Engineer: What is the target?

Analyst: A DUF7674 domain-containing protein from Burkholderiales, possibly just one domain of it. The site spans helices and loops, mixing aromatic, aliphatic and acidic side chains.

Engineer: The target sequence is: MIEQNQVMPLLLQACPSFEEDWLAHLAEYGDEPLLYVIAGDLARHLLMLHRAGRDQELIPVVGAIEHMHVEGSLWVKEFATIGILEGVQNVWAHDRASLNEFEQMLGPESRRWWLGLNDFWDGKTAQVLPSA

The starting binder, a nanobody, is: QVQLVESGGGLVQAGDSLTLSCAASGRTISDYGMGWFRQHPGKEREFVASIRHNPDNTYYADSVKGRFTISRDDVKNMVYLQMNSLKPEDTAVYYCAAGSLLYPLLTPEDYDYWGQGTQVTVSS

Predicted starting complex, target first:
């Protein structure tokens, strides 16, 4: 099971180019990192990589997100969904083609959560749950 | 878990402003949605405002919209309710609450952690 303290090591291993943003976050927030702020920064970094034609670097990140959805604690699954996936939806909102491409890269469990997140915001469910 | 302590309540005149504070401890609030509820005598707690992890993602009851502003400071582990143009109808015990972002955070059932409450009394 992936616990909260393993999330950042997993993400940095998957996306080494994000390390600079992570170090900047630690310099600002010290011993109490704000993971939901980091998730927004990650979503922005992934869009930059995508627009720079560096989709090969997104593949391990999507794999890490899938790993968190499959093997994560409840907190980790929530963070992967509300922090990372919703963060991508919000940051990439004005680029529908890119957003559709990101969705197509998702593994099967992450895709269930992505669709569940959409259902929740569309008012179809009372809670964010992975789609059946 | 999360412990929540409200402060800043008191007796004010109609038309006055007041700021409520909610100090959180035990865990950071950065991964929670936060809300304010109020309870008039003999009634159930009613929704006042909520704020998700994105501080621009805020919701208000119609009765307070335009007069109240919810905000959060995740570094200080604080949530605030700025109350302007107070009316006698705003008299209530105000509660701070924290809950999972997997829920809409619009009803008391969406929240897991609650403060003890702070009294606000608005005289005419």
């Amino acid at each position: 099971m992936i616990e909260q303290n393993q999330v950042m090591p997993l993400l940095l291993q998957a996306c080494p180019s994000f390390e600079e943003d992570w170090l900047a976050h630690l310099a600002e927030y010290g011993d109490e990192p704000l993971l939901y702020v980091i998730a927004g920064d990650l979503a922005r970094h992934l869009l930059m990589l995508h627009r720079a034609g560096r989709d090969q670097e997104l593949i391990p990140v999507v794999g890490a997100i899938e790993h968190m959805h499959v093997e994560g604690s409840l907190w980790v699954k929530e963070f992967a969904t509300i922090g990372i996936l919703e963060g991508v939806q919000n940051v990439w909102a004005h680029d529908r083609a890119s957003l559709n491409e990101f969705e197509q890269m998702l593994g099967p469990e992450s895709r269930r959560w992505w669709l569940g997140l959409n259902d929740f915001w569309d008012g179809k469910t009372a809670q964010v749950l992975p789609s059946a | 878990q999360v412990q929540l302590v409200e402060s800043g309540g008191g007796l004010v005149q109609a038309g006055d402003s007041l700021t409520l504070s909610c100090a959180a401890s035990g865990r950071t609030i950065s991964d929670y949605g936060m809300g304010w509820f109020r309870q008039h005598p003999g009634k159930e707690r009613e929704f006042v405002a909520s704020i998700r992890h994105n501080p621009d993602n805020t919701y208000y009851a119609d009765s307070v919209k335009g007069r109240f502003t919810i905000s959060r400071d995740d570094v200080k582990n604080m949530v605030y309710l700025q109350m302007n143009s107070l009316k006698p109808e705003d008299t209530a015990v105000y509660y701070c609450a924290a809950g999972s972002l997997l829920y809409p955070l619009l009803t008391p059932e969406d929240y897991d952690y609650w403060g003890q409450g702070t009294q606000v009394t608005v005289s005419s």

Analyst: Numbering runs sequentially along each chain, without an antibody scheme. All structures and outcomes here are model predictions, untested by experiment.

Engineer: The binder's L101, in CDR3, rests against target Y36 and I82 and makes a backbone hydrogen bond to E78. What happens to binding with L101->I?

Analyst: It probably deteriorates sharply. The model cannot place this variant reliably, so there are no contacts to interpret. Branching next to the backbone may fit poorly here.

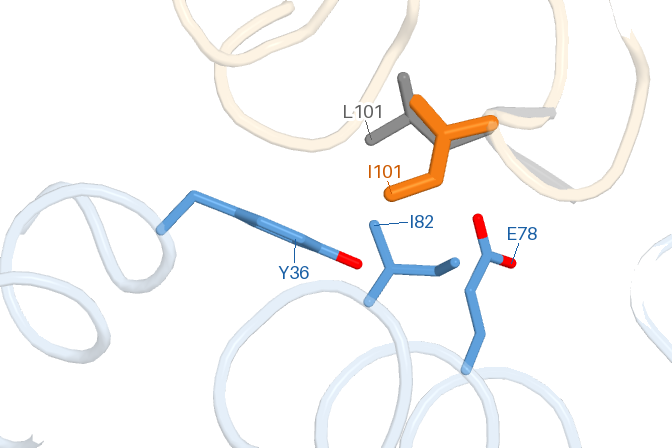
L101->I laid onto the starting pose near Y36, E78 and I82, with the old side chain gray, the new one orange and target residues blue. Dashes in these pictures mark polar contacts in a single prediction; only those that persist from model to model count as bonds in the text.

Engineer: N57 in CDR2 grazes target W121, and P104 in CDR3 lies against F120. True or false: N57->S/P104->R weakens binding.

Analyst: False, it is predicted to strengthen, and this becomes the current lead. S57 only brushes target N90, while R104 lies against F120 and W121 and hydrogen-bonds to the F120 and T125 backbone. Binder R52 gains a salt bridge to E86 and binder H53 engages I82, though D31 loses target W75. Arginine's reach and hydrogen-bond donors plausibly help, but neither swap is isolated.

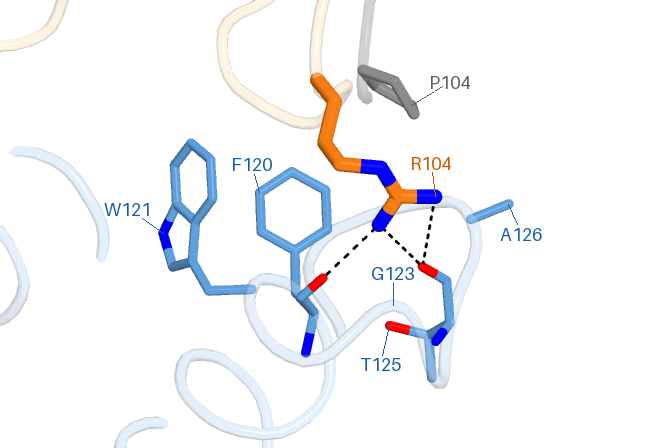
P104->R beside target F120, W121 and T125.

Engineer: H53 in CDR2 touches target Y36, I82 and E86 and hydrogen-bonds to the I82 backbone. Is H53->R harmful or helpful?

Analyst: Harmful, the predictions say. R53 bonds to the Y36 backbone but gives up histidine's contacts. A compact ring seems to fit this spot better.

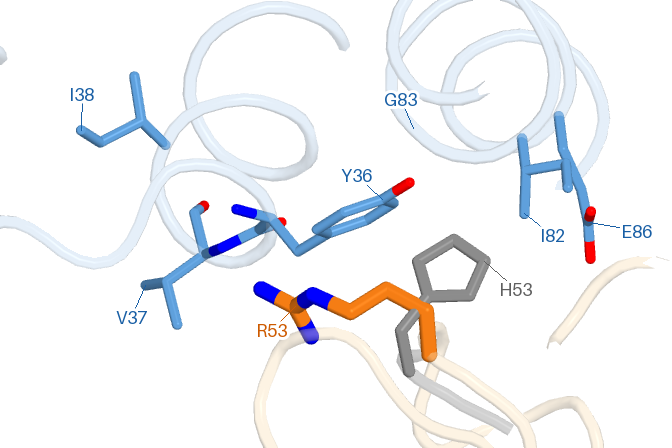
H53->R near target Y36, I82 and E86.

Engineer: Evaluate H53->L/Y103->T. Besides those H53 contacts, it affects Y103 in CDR3, which leans on and hydrogen-bonds to target Q127.

Analyst: Predicted affinity falls steeply. L53 keeps Y36 and E86 but loses I82, and T103 merely skims F120. Binder D31 leaves Y36, and L102 loses its backbone bond to target V128. Either lost ring could be responsible.

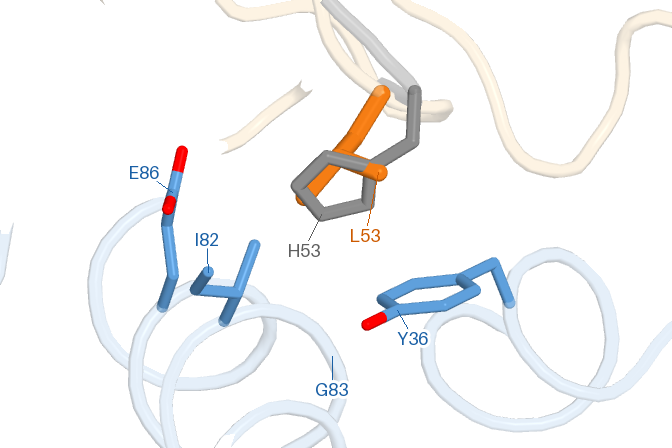
H53->L near target Y36, I82 and E86.

Engineer: R52 in CDR2 pairs with target E86 and contacts W121, while L101 touches Y36 and I82. Does R52->F/L101->M make a weaker binder?

Analyst: Yes, weaker in the model. M101 retains both partners, but F52 finds no stable contact and binder H53 loses E86. I suspect the missing salt bridge, though the swaps come together.

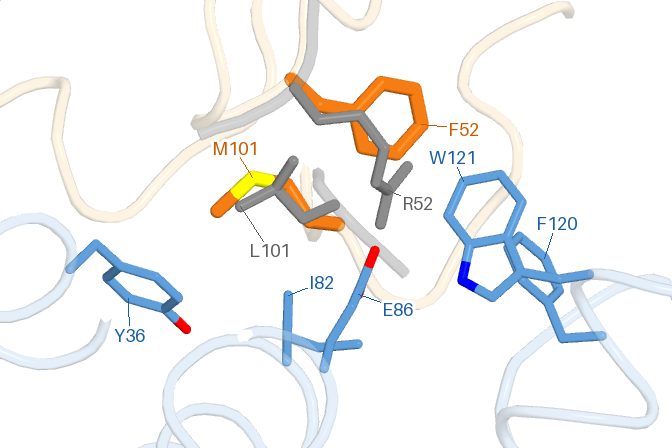
R52->F/L101->M among target Y36, I82, E86 and W121.

Engineer: What happens with Y103->F, given tyrosine's contact and hydrogen bond with target Q127?

Analyst: Binding probably stays level, and the current lead stands. F103 still rests on Q127 without the hydrogen bond, so the hydroxyl looks dispensable.

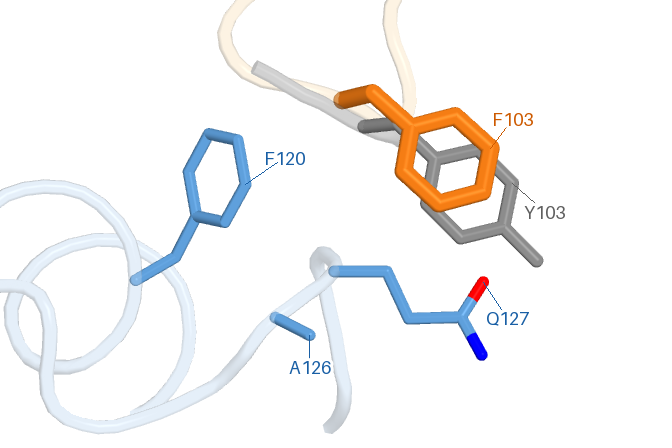
Y103->F beside target F120, A126 and Q127.

Engineer: True or false: Y103->V, replacing that same ring against Q127, weakens binding.

Analyst: True, as modelled. V103 only brushes target F120, A126 and Q127. Valine probably cannot cover the surface that a flat ring does.

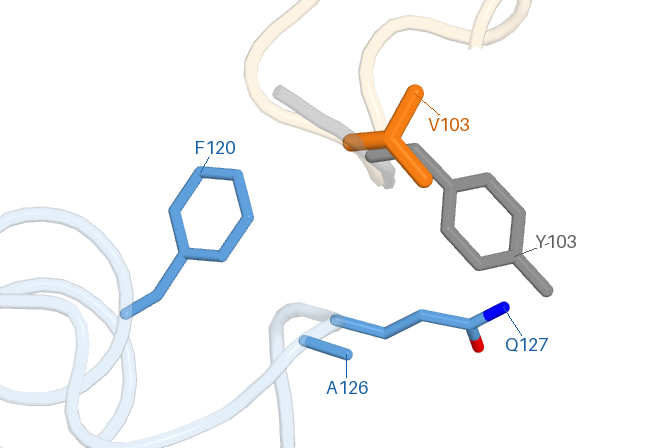
Y103->V beside target F120, A126 and Q127.

Engineer: Is R52->I harmful or helpful, with arginine currently engaging target E86 and W121?

Analyst: Very harmful by prediction, and no trustworthy pose emerges. Isoleucine has neither the charge to pair with E86 nor arginine's reach, which may explain it.

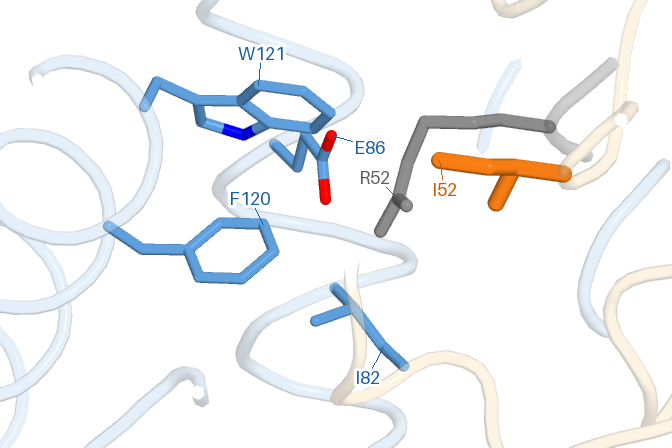
R52->I near target E86, F120 and W121.

Engineer: L102 in CDR3 touches target E78, I82 and V128, with a backbone-to-backbone hydrogen bond to V128. Evaluate L102->R.

Analyst: Computed affinity increases, making this the current lead. R102 keeps the backbone bond, lies along target Q127 and forms a salt bridge with E78. Giving that acid a charged partner apparently outweighs leucine's hydrophobic contacts.

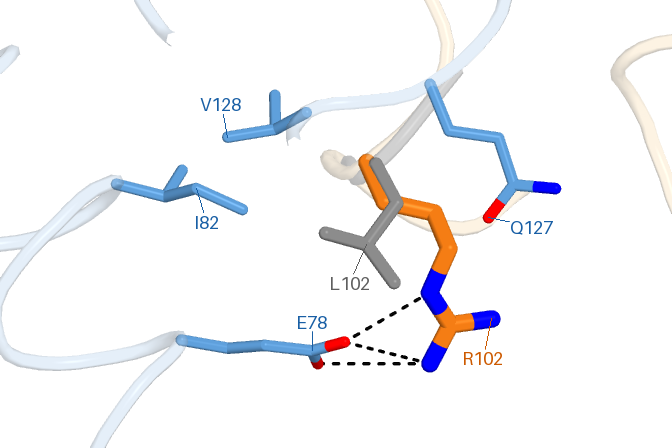
L102->R among target E78, I82, Q127 and V128.

Engineer: S30 in CDR1 touches target L34, and Y103 rests on Q127. Does S30->T/Y103->I weaken binding?

Analyst: Yes, it is predicted to be much weaker. Both new residues keep those partners, though binder R104 loses target W121. The contacts explain little; losing the ring is a plausible but unisolated cause.

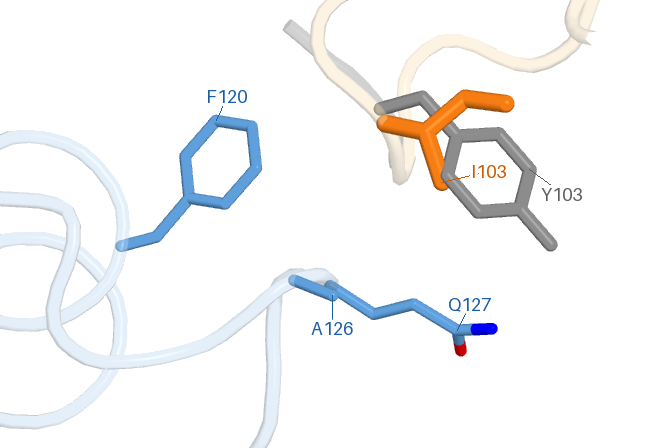
Y103->I beside target F120, A126 and Q127.

Engineer: D31 in CDR1 contacts target Y36, and R52 engages E86 and W121. What happens with D31->F/R52->K?

Analyst: Binding probably deteriorates greatly, and the model finds no convincing arrangement. Lysine keeps the charge but lacks arginine's flat, branched tip, while phenylalanine may crowd Y36. Either could matter.

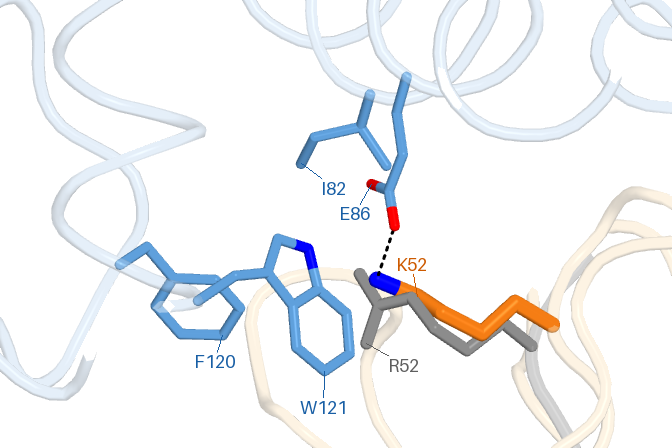
R52->K near target E86, F120 and W121.

Engineer: S57 now hydrogen-bonds to target N90, and R102 engages E78, Q127 and V128. True or false: S57->D/R102->H weakens binding.

Analyst: True, weaker binding is expected. H102 keeps its partners, but its salt bridge to E78 becomes a hydrogen bond, and D57 puts negative charge near target E86. Binder Y59 and R104 also lose W121. Both swaps seem poorly matched to this acidic surface.

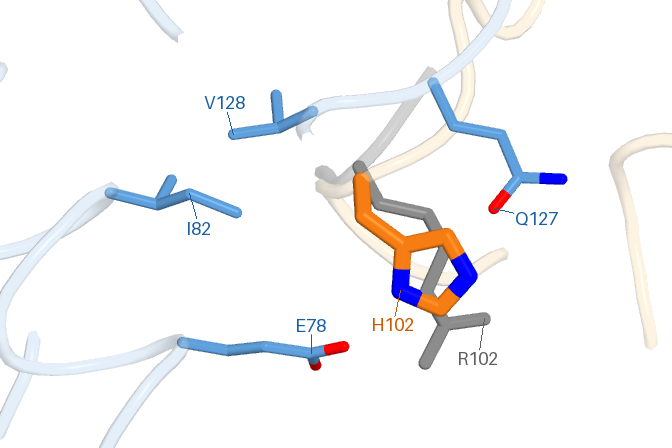
R102->H among target E78, Q127 and V128.

Engineer: S30 touches target L34, and H53 sits against Y36, I82 and E86, bonding to the I82 backbone. Is S30->F/H53->G harmful or helpful?

Analyst: Probably harmful. F30 still meets L34, but G53 scarcely reaches Y36 and V37. Binder D56 gains a salt bridge to target R44, while framework D74 loses V37. The space histidine vacates may be the cost, though F30 could contribute.

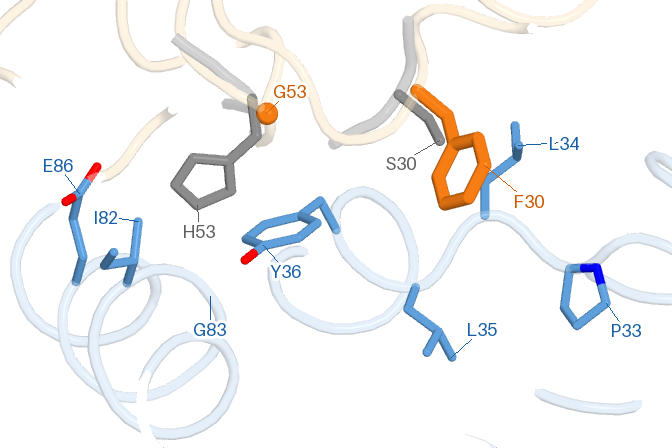
S30->F/H53->G near target L34, Y36, I82 and E86.

Engineer: Evaluate L101->M alone, where leucine contacts target Y36 and I82.

Analyst: Predicted affinity increases, and this becomes the current lead. M101 keeps both partners, while binder N54 gains target N90 and H53 loses E86. The contacts do not settle why, but a flexible, unbranched chain may nestle better. This also points to R52->F as the liability in the earlier pair, although the background differs.

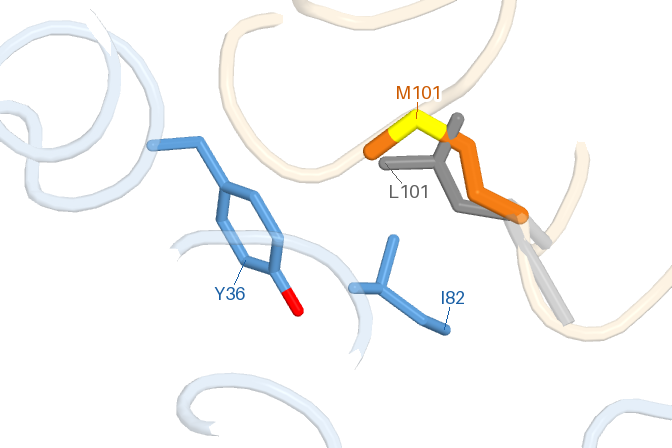
L101->M against target Y36 and I82.

Engineer: Y103 still leans on target Q127. Does Y103->M make a weaker binder?

Analyst: Yes, far weaker in the prediction. M103 still touches Q127 and binder R102 gains contact with E78, but T28 loses target L34 and R104 loses W121. A rigid aromatic ring may support the pose in a way hydrophobicity alone cannot.

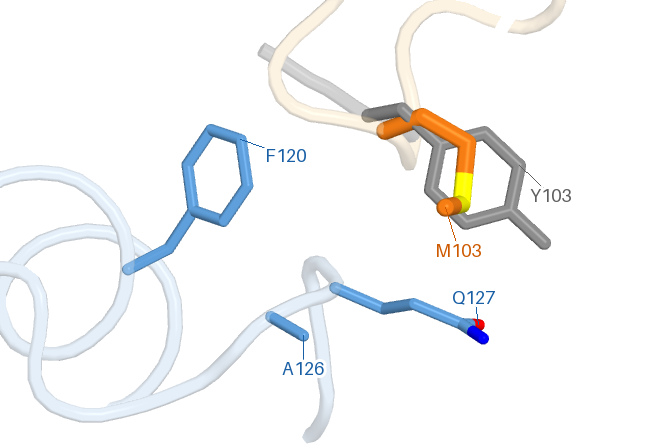
Y103->M beside target F120, A126 and Q127.

Engineer: D31 contacts target Y36, while R102 pairs with E78 and bonds to the V128 backbone. What happens with D31->N/R102->L?

Analyst: Binding probably deteriorates badly. N31 shifts to target W75, and L102 regains its hydrophobic contacts and keeps the backbone bond, without the salt bridge. Binder T28, H53 and D74 lose L34, G83 and V37, respectively. Undoing a favorable swap likely contributes, but N31's share is unknown.

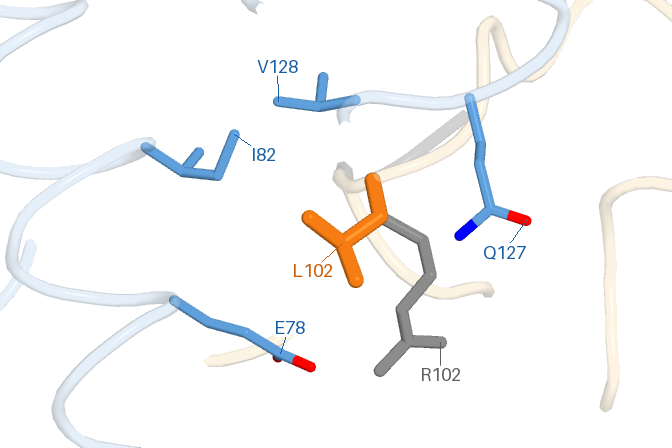
R102->L among target E78, I82, Q127 and V128.

Engineer: Which design comes out best overall?

Analyst: The one carrying N57->S/L101->M/L102->R/P104->R. It is predicted to bind far better than the start, with a confidently modelled interface. Its sequence is: QVQLVESGGGLVQAGDSLTLSCAASGRTISDYGMGWFRQHPGKEREFVASIRHNPDSTYYADSVKGRFTISRDDVKNMVYLQMNSLKPEDTAVYYCAAGSMRYRLLTPEDYDYWGQGTQVTVSS

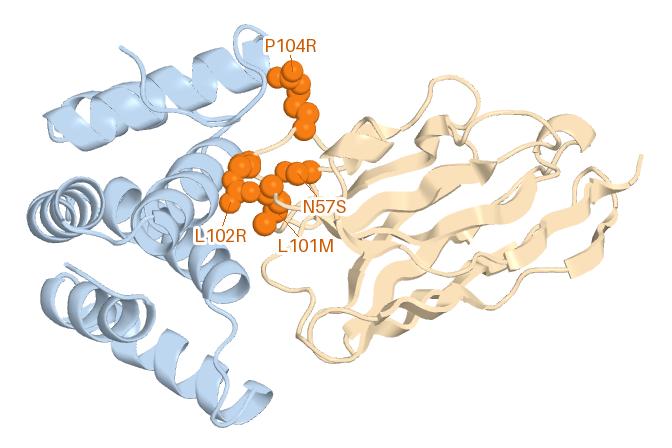
The final complex, with the target pale blue, the binder pale orange and side chains that differ from the start as orange spheres.

Engineer: So what does this target want from a binder?

Analyst: The predictions favor arginines at binder positions 52 and 102, pairing with target E86 and E78, with the backbone of 102 bonded to V128. They favor methionine at 101 and histidine at 53 against Y36 and I82, and an aromatic ring at 103 against Q127. Arginine at 104, reaching F120, W121 and the nearby backbone, and serine at 57, bonding to N90, are favored as a pair.

They disfavor isoleucine at 101, non-aromatic residues at 103, and replacing R52 or H53. Negative charge near target E86 also looks risky, though that evidence comes from a double swap.